The target is the fructose-specific phosphotransferase enzyme IIB component from Syntrophaceae, and the sequence shown may be one domain of it.

Target sequence: MNVVLVRVDNRLIHGQILEAWVPFLQAEGIVVADDGVASDFFRETVIRMAVPREIEVIVCSVADLSKNFPGAQSEGPRSIVLFGDAGAALRAHQGGFRFERLNLGNIYSEECVVSCTPSVQLDRKELDDVLSLLRAGVAIDLRRVPTDNPPDLQSILRKVGAGEEKRL

Starting binder, a minibinder of 83 residues: DEEAEREERLFREKLREVTEEVREEGTEYAREQLEVLRRAERQYEAETRGASAEERKRIAKRHYEFLEIFRAFFEKEVARLRQ

Predicted structure:
């Protein structure tokens, strides 16, 4: 596959992806790498049915993604790879699936410690996973849709770090 | 118990209704979706094997909800494909 977007979205497939990212990237395929969906016939079926028939859908576990697609993927159908959380993206990266950029599209948490944008709210675990990806050299993109122009993540984290140091 | 049997009857009636709707469409897409419905039925039978009445009631409700979602997506895609 030719990976044109790697995105974290708690809801996996919904309107922002199908109506904005797919046409913008001219995507031909969507890969959902999620352990819960890969083991749940109904969730997999709903995902497959939510996507127009012309778009190829692959549903797999995080481990199977890394096993079947090691390294950078730059040949074949133009594909969007979706994870349900940053931890899954980190595990895929550690398992050998390589990507230079990760889009954080929708992440909501009741225990948010960093609000990057209105749609990207990180709890402690999610923040730690994102920081691990940054240390691994993965750039973070905060666009909800292709036309967004949010502040970059490192600017946001610098402001939060300064605030946290004062509180300590 | 009576509540679990009622929910199971509702599920089976819905499954027959949705299956007939899909079969009547008659397209290649519809034939593919008949296999999805057969897999859904096998999943239901596997989940309910040896299940308590309370579990069967919960499983029947969950599968009924799946069939409502399936039908909505099926009808939307059929309409889109006809264009």

Everything said here about structure and binding is inferred by computation; none of it has been observed in an experiment.

## Step 1: R to L at position 80

Relative to the baseline, which is the starting design, R to L at position 80 is predicted to weaken the association with the target. R80 is on the binder's helix 3. In the baseline it lies against the target's P52 and forms a salt bridge with the target's E54, both in a loop. L80 keeps no lasting contact with the target. Three contacts made by other binder residues also disappear: A40 with F41, I69 with V46, and the hydrogen bond from E77 to the backbone of R53. A likely reason is charge, since leucine has none to offer E54. The baseline stays as it was.

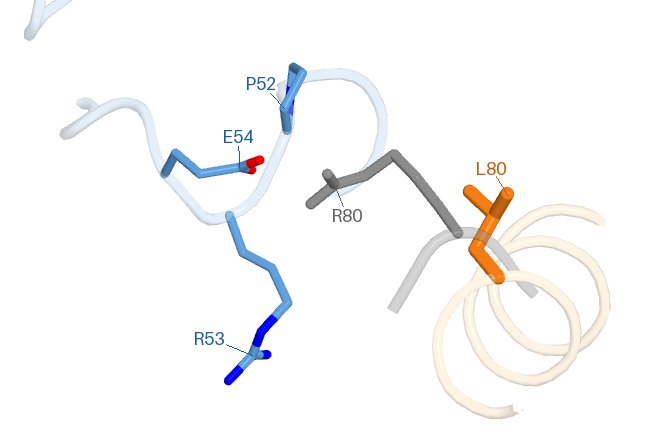
R to L at position 80, with the old side chain in gray, the new one in orange and the target's P52, R53 and E54 in blue. The close-ups each come from a single predicted structure, whose polar contacts are dashed; some don't hold up in repeat predictions, and the text doesn't count them.

## Step 2: A to M at position 40

The variant with A to M at position 40 is predicted to lose affinity. A40 is on the binder's helix 2, where its small side chain sits against the target's F41. M40 reaches further and touches both F41 and F42, so the mutation adds contact at its own position. Elsewhere, the binder's I69 loses its contact with the target's V46. One reading is that the longer side chain takes up room the two surfaces need to fit together, so the extra contact doesn't pay for itself. The starting design is still the baseline.

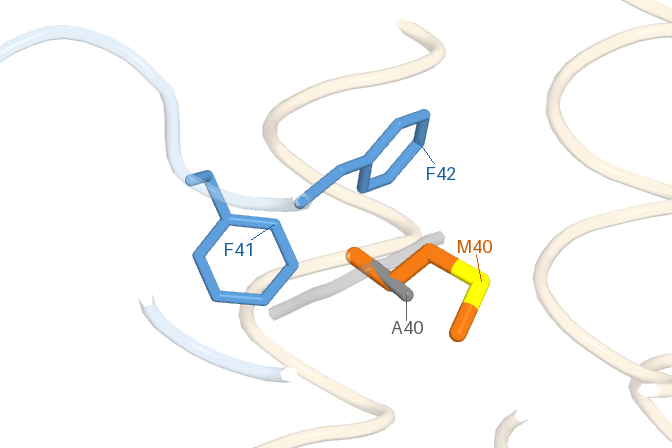
A to M at position 40, shown with the target's F41 and F42.

## Step 3: A to W at position 40

Binding-wise, the variant with A to W at position 40 is predicted to be badly impaired. This is the same helix 2 position as in the previous step, again starting from the alanine that rests on the target's F41. With tryptophan there, the modelling doesn't settle on a trustworthy placement of the binder, so the new side chain can't be assigned any contacts. Size is the plausible cause: tryptophan is the bulkiest side chain, and alanine is among the smallest. The mutation is not carried forward.

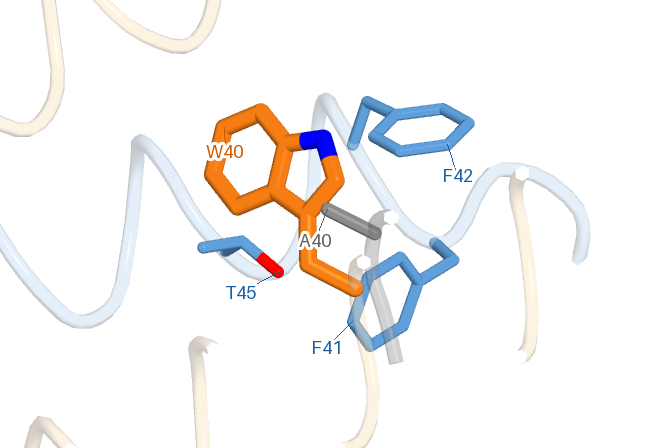
A to W at position 40, shown with the target's F41, F42 and T45.

## Step 4: F to Y at position 70

In terms of binding the target, F to Y at position 70 presumably makes the binder far inferior to the baseline. F70 is on helix 3 of the binder and lies against the target's M49. Y70 still touches M49, so the local contact survives. The losses are further along the helix: E77 no longer hydrogen-bonds to the backbone of the target's R53 and moves away from E54, whose negative charge it shares, while R80 no longer rests on P52. Tyrosine differs from phenylalanine only by a hydroxyl, so the added polarity beside a greasy methionine may be what hurts. The baseline is unchanged.

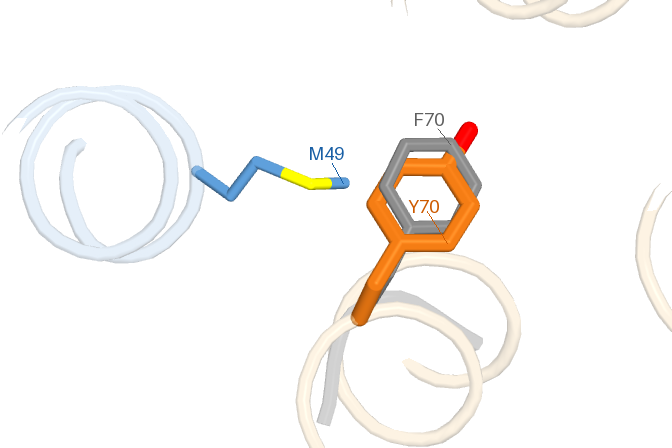
F to Y at position 70, shown with the target's M49.

## Step 5: Y to F at position 29

Predicted binding strength for the variant with Y to F at position 29 seems lower than for the baseline. Y29 is on the binder's helix 2 and lies against the target's R53. This mutation is the reverse of the previous one, removing a hydroxyl and keeping the ring. F29 has only a marginal contact with R53. Nearby, the binder's E32 loses its salt bridge with R53, and the binder's R80 ends up close to R53, positive beside positive. The contacts of A40 with F41 and I69 with V46 go too. The polar hydroxyl probably helps tyrosine sit beside a charged arginine. The starting design remains the baseline.

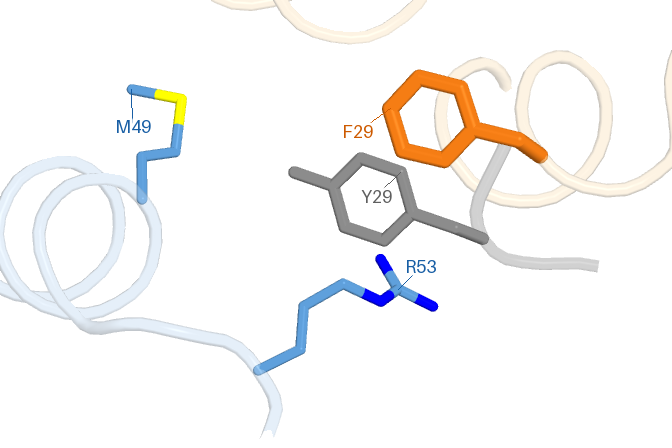
Y to F at position 29, shown with the target's M49 and R53.

## Step 6: Y to L at position 29

Versus the baseline, the variant with Y to L at position 29 is predicted to bind far worse. Leucine removes the aromatic ring as well as the hydroxyl. Where Y29 lay against the target's R53, L29 has no dependable contact with the target at all. Three other binder residues each lose a contact: A40 with F41, I69 with V46, and F73 with A50. The predicted drop is larger than with phenylalanine, which suggests that the ring itself matters here and not just the hydroxyl. The mutation is dropped.

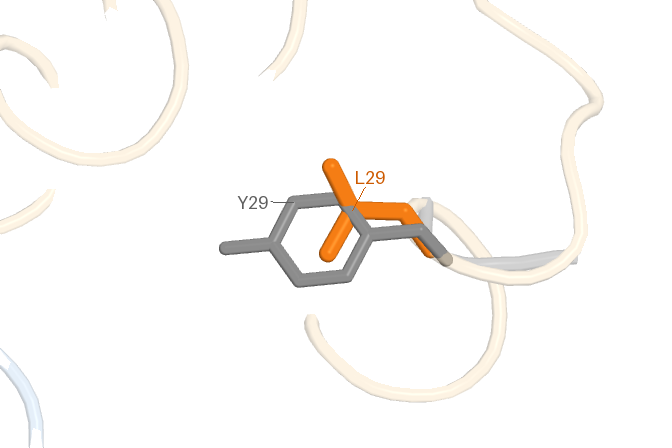
Y to L at position 29, with the old binder laid onto the new pose; no target residue is close enough to be drawn.

## Step 7: V to A at position 78

Relative to the baseline, V to A at position 78 is predicted to strengthen the association with the target. Position 78 is on the binder's helix 3, but neither the old valine nor the new alanine holds a contact with the target. The mutation trims a small side chain to a smaller one away from the interface. The contacts therefore don't explain the gain. An effect within the binder itself is possible, but nothing here shows one. A78 is carried forward, and the baseline is now the starting design with this one change.

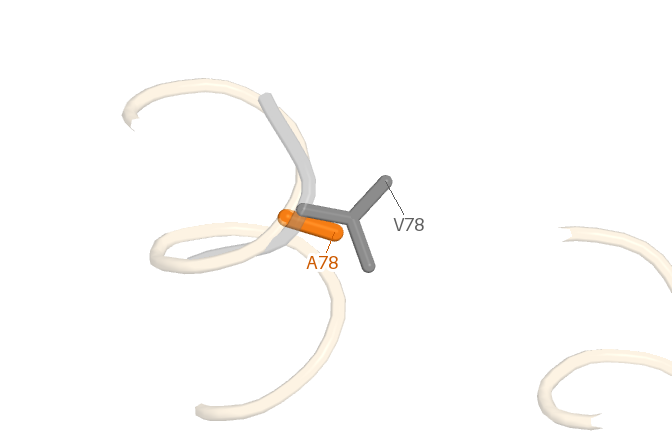
V to A at position 78; no target residue is close enough to be drawn.

## Step 8: R to K at position 80

The variant with R to K at position 80 is predicted to lose affinity. In the baseline, R80 rests on the target's P52 and pairs with E54. Lysine has the same positive charge, yet K80 holds neither contact. The damage extends to the target's R53, which loses its salt bridge with the binder's E28, its contact with Y29 and the hydrogen bond that E77 makes to its backbone. With leucine also predicted to be worse here, positive charge alone seems not to be enough; arginine's larger, flatter charged group may suit this loop better. The baseline keeps R80.

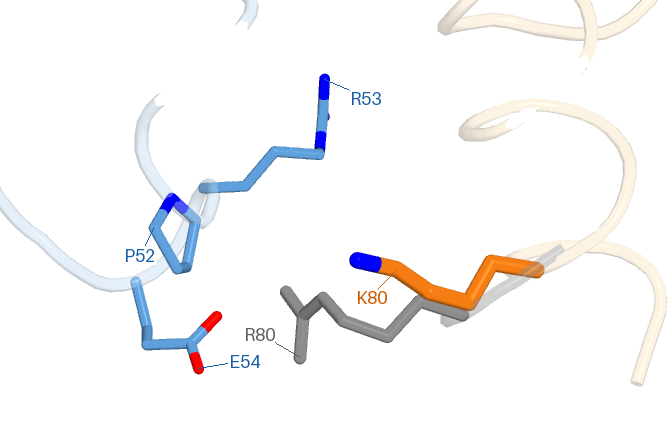
R to K at position 80, shown with the target's P52, R53 and E54.

## Step 9: Q to K at position 33

Binding-wise, the variant with Q to K at position 33 is predicted to be improved. Position 33 is on the binder's helix 2, facing the target's M49. Q33 makes only a slight contact with that methionine, while K33 lies properly against it. No other contact is gained or lost. Lysine has a longer hydrocarbon stretch than glutamine, which probably lets it cover M49 while its charged end stays in water. K33 joins A78 in the baseline.

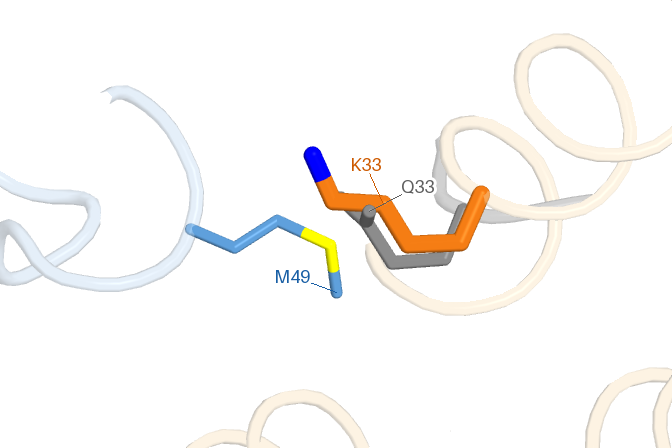
Q to K at position 33, shown with the target's M49.

## Step 10: F to N at position 66

In terms of binding the target, F to N at position 66 presumably makes the binder far inferior to the baseline. F66 is on the binder's helix 3 and sits against two residues of a target helix, F42 and T45. Asparagine is smaller and polar. With it in place, the modelling gives no reliable arrangement of the two proteins, so N66 can't be credited with any contact. The likely reason is that a polar side chain is a poor replacement for a large hydrophobic one facing F42. The baseline keeps F66.

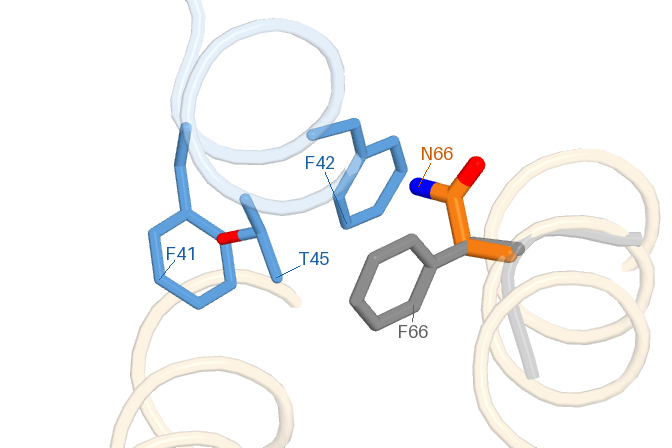
F to N at position 66, with the variant laid onto the earlier design's pose and the target's F41, F42 and T45 shown.

## Step 11: E to F at position 77

Predicted binding strength for the variant with E to F at position 77 seems far lower than for the baseline. E77, on helix 3 of the binder, hydrogen-bonds to the backbone of the target's R53, although it also sits near E54, which is negative as well. F77 removes that clash of charges but gives up the hydrogen bond, and gets only faint contact with M49 and A50 in return. Two salt bridges to the target vanish as well: the binder's E28 with R53 and R80 with E54. Phenylalanine's side chain can't form such a hydrogen bond, which probably accounts for part of the loss. E77 stays in the baseline.

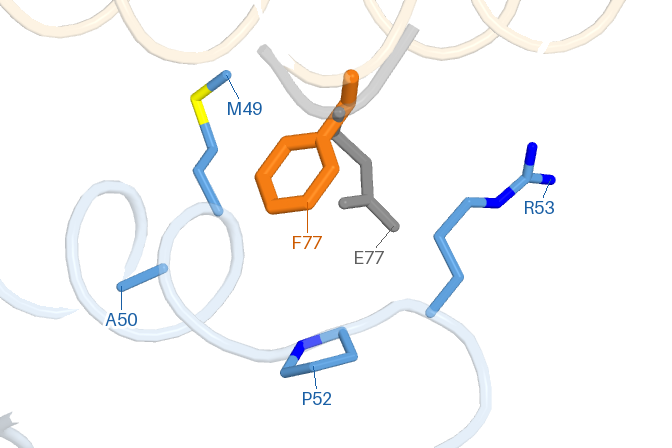
E to F at position 77, shown with the target's M49, A50, P52 and R53.

## Step 12: Y to A at position 29

Versus the baseline, the variant with Y to A at position 29 is predicted to bind far worse. The baseline's Y29 lies against the target's R53. Alanine cuts the side chain back to a single methyl group, and the predicted complex is then too uncertain for contacts to be read from it. Together with the two earlier mutations here, this gives a consistent picture: phenylalanine, which keeps the ring, is predicted to cost less than leucine or alanine, which don't. Loss of the aromatic ring is the simplest explanation. The baseline doesn't change.

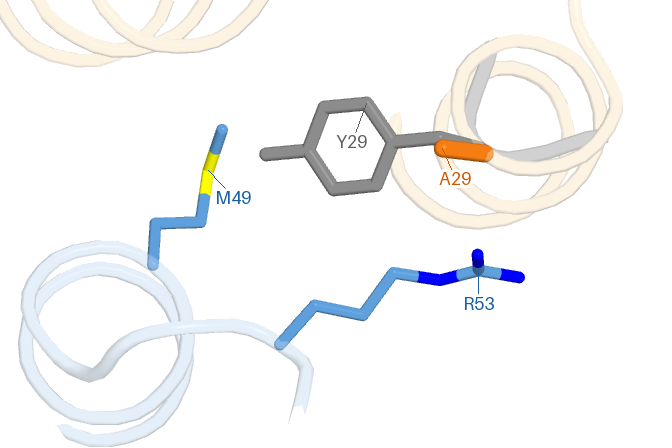
Y to A at position 29, with the variant laid onto the earlier design's pose and the target's M49 and R53 shown.

## Step 13: F to I at position 66

Relative to the baseline, F to I at position 66 is predicted to weaken the association with the target. The whole binder shifts on the target. F66 touched F42 and T45; I66 touches F42, R43 and V46. The binder's V36 gains contacts with F41, F42 and T45, but R53 on the target loses its salt bridges with E28 and E32 and its contact with Y29. Isoleucine is hydrophobic like phenylalanine but smaller and not aromatic, so it may not fill the same space. The predicted loss is smaller than with asparagine. F66 stays.

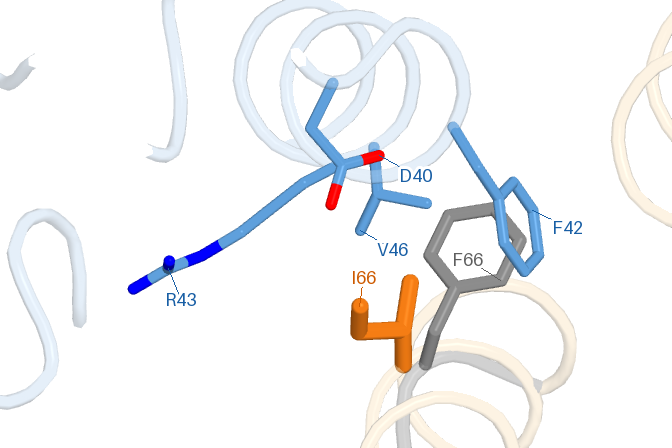
F to I at position 66, with the old binder laid onto the new pose and the target's D40, F42, R43 and V46 shown.

## Step 14: L to R at position 81

The variant with L to R at position 81 is predicted to lose a great deal of affinity. L81 is near the end of the binder's helix 3 and only grazes the target's R53 and E54. R81 comes close to R53, putting two positive charges side by side. The three binder residues that hold R53 in the baseline all let go: E28 and E32 lose their salt bridges, and Y29 loses its contact. Repulsion between the two arginines is the probable cause. The mutation is not kept.

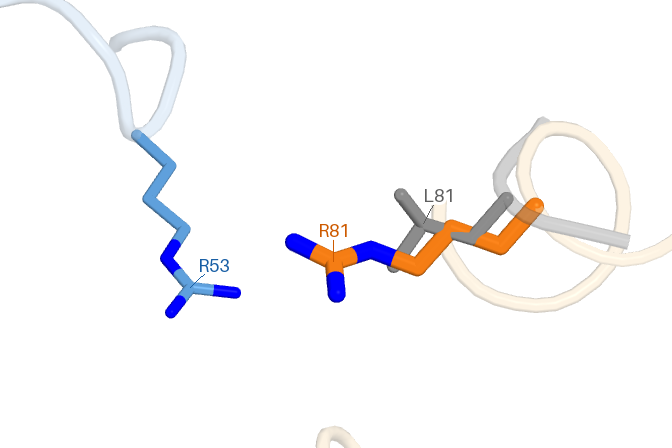
L to R at position 81, with the old binder laid onto the new pose and the target's R53 shown.

## Step 15: F to L at position 73

Binding-wise, the variant with F to L at position 73 is predicted to be improved. F73, on the binder's helix 3, lies against V46, M49 and A50 on a target helix. L73 touches the same three residues, so nothing is lost at this position, and the binder's R80 gains a contact with the target's P52. Leucine is smaller and more flexible than phenylalanine but still hydrophobic, which may let it fit this patch more comfortably. L73 is carried forward, so the baseline now has K33, L73 and A78.

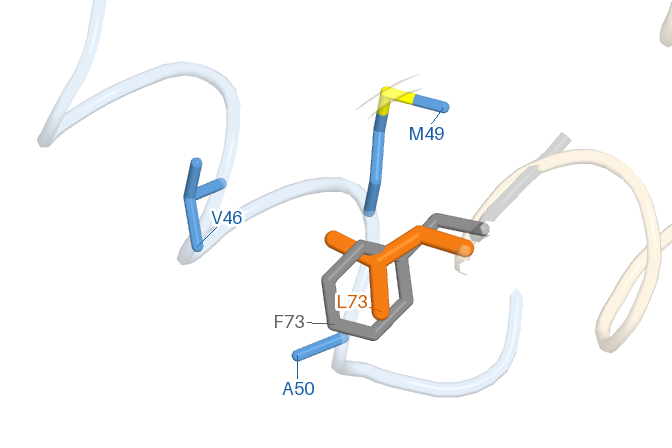
F to L at position 73, shown with the target's V46, M49 and A50.

## Step 16: V to I at position 36

In terms of binding the target, V to I at position 36 presumably makes the binder roughly on par with the baseline. V36 is on the binder's helix 2 and has only light contact with the target's F41 and T45. I36, one carbon larger, rests firmly on T45. At the same time, the neighboring A40 loses its contact with F41. The gain and the loss may cancel out, which would fit the flat result. The baseline keeps V36.

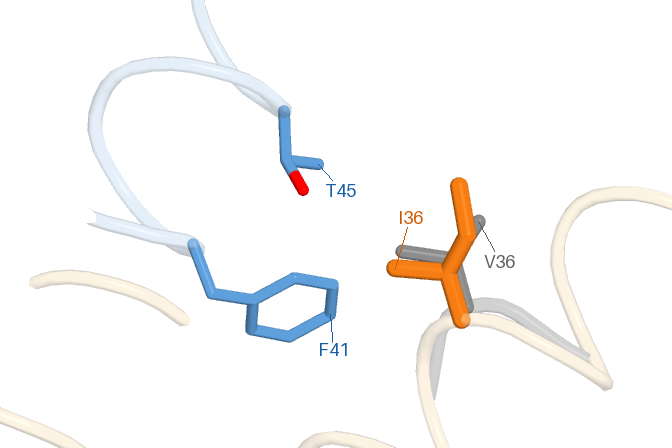
V to I at position 36, shown with the target's F41 and T45.

## Step 17: E to Q at position 77

Predicted binding strength for the variant with E to Q at position 77 seems lower than for the baseline. Glutamine is nearly the same size as glutamate but neutral. Q77 lies against the target's R53, but the hydrogen bond to that residue's backbone is gone. So is the closeness of like charges with E54, and removing it brings no predicted benefit overall. The binder's A40 also loses F41, and R80 loses P52. A negative charge next to R53 may be worth more than relief from E54. The baseline keeps E77.

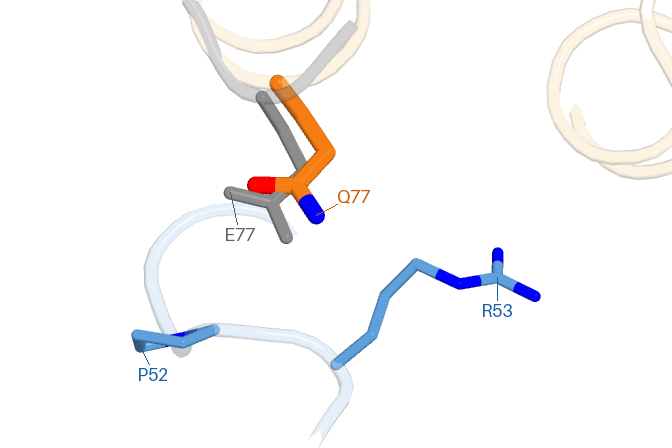
E to Q at position 77, shown with the target's P52 and R53.

## The final design

The best design overall is the baseline set in step 15. It differs from the start by Q to K at position 33, F to L at position 73 and V to A at position 78, and is predicted to bind far better than the starting design.

Final binder: DEEAEREERLFREKLREVTEEVREEGTEYAREKLEVLRRAERQYEAETRGASAEERKRIAKRHYEFLEIFRALFEKEAARLRQ

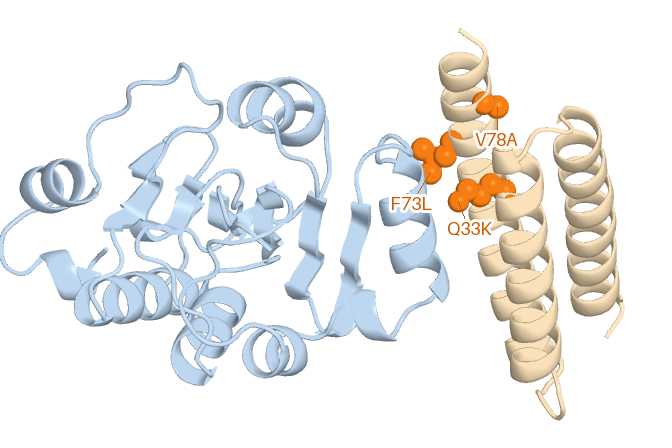
The whole final complex, with the target in pale blue, the binder in pale orange and the side chains that differ from the start as orange spheres.

## What this target wants from a binder

The predictions favor a binder that lays two helices over a greasy target helix and holds the charged loop beside it. On the greasy side, F66 should stay a large aromatic against F42 and T45, as both smaller replacements are predicted to be worse. F70 should stay free of a hydroxyl against M49. Position 73 is more forgiving of size, and leucine is favored over phenylalanine there. Position 33 favors lysine, which can lie along M49. Position 40 favors a small residue beside F41, because larger ones are predicted to hurt even when they add contact.

At the loop, R53 is the center. Y29 is best kept as tyrosine, with its ring seeming to matter most, and E28 and E32 offer it negative charge, though neither was mutated here. E77 is favored over both glutamine and phenylalanine despite sitting near E54. R80 is favored over both leucine and lysine for reaching P52 and E54.

The things to avoid are a new positive charge beside R53, bulk at position 40, and polar groups facing F42 or M49 without a long hydrocarbon stretch to cover them. Two cautions remain. Many of these mutations also disturbed contacts elsewhere, so their effects may not be purely local. And the gain from alanine at position 78 has no explanation in the contacts, so it is better treated as a result for this binder than as a rule for the target.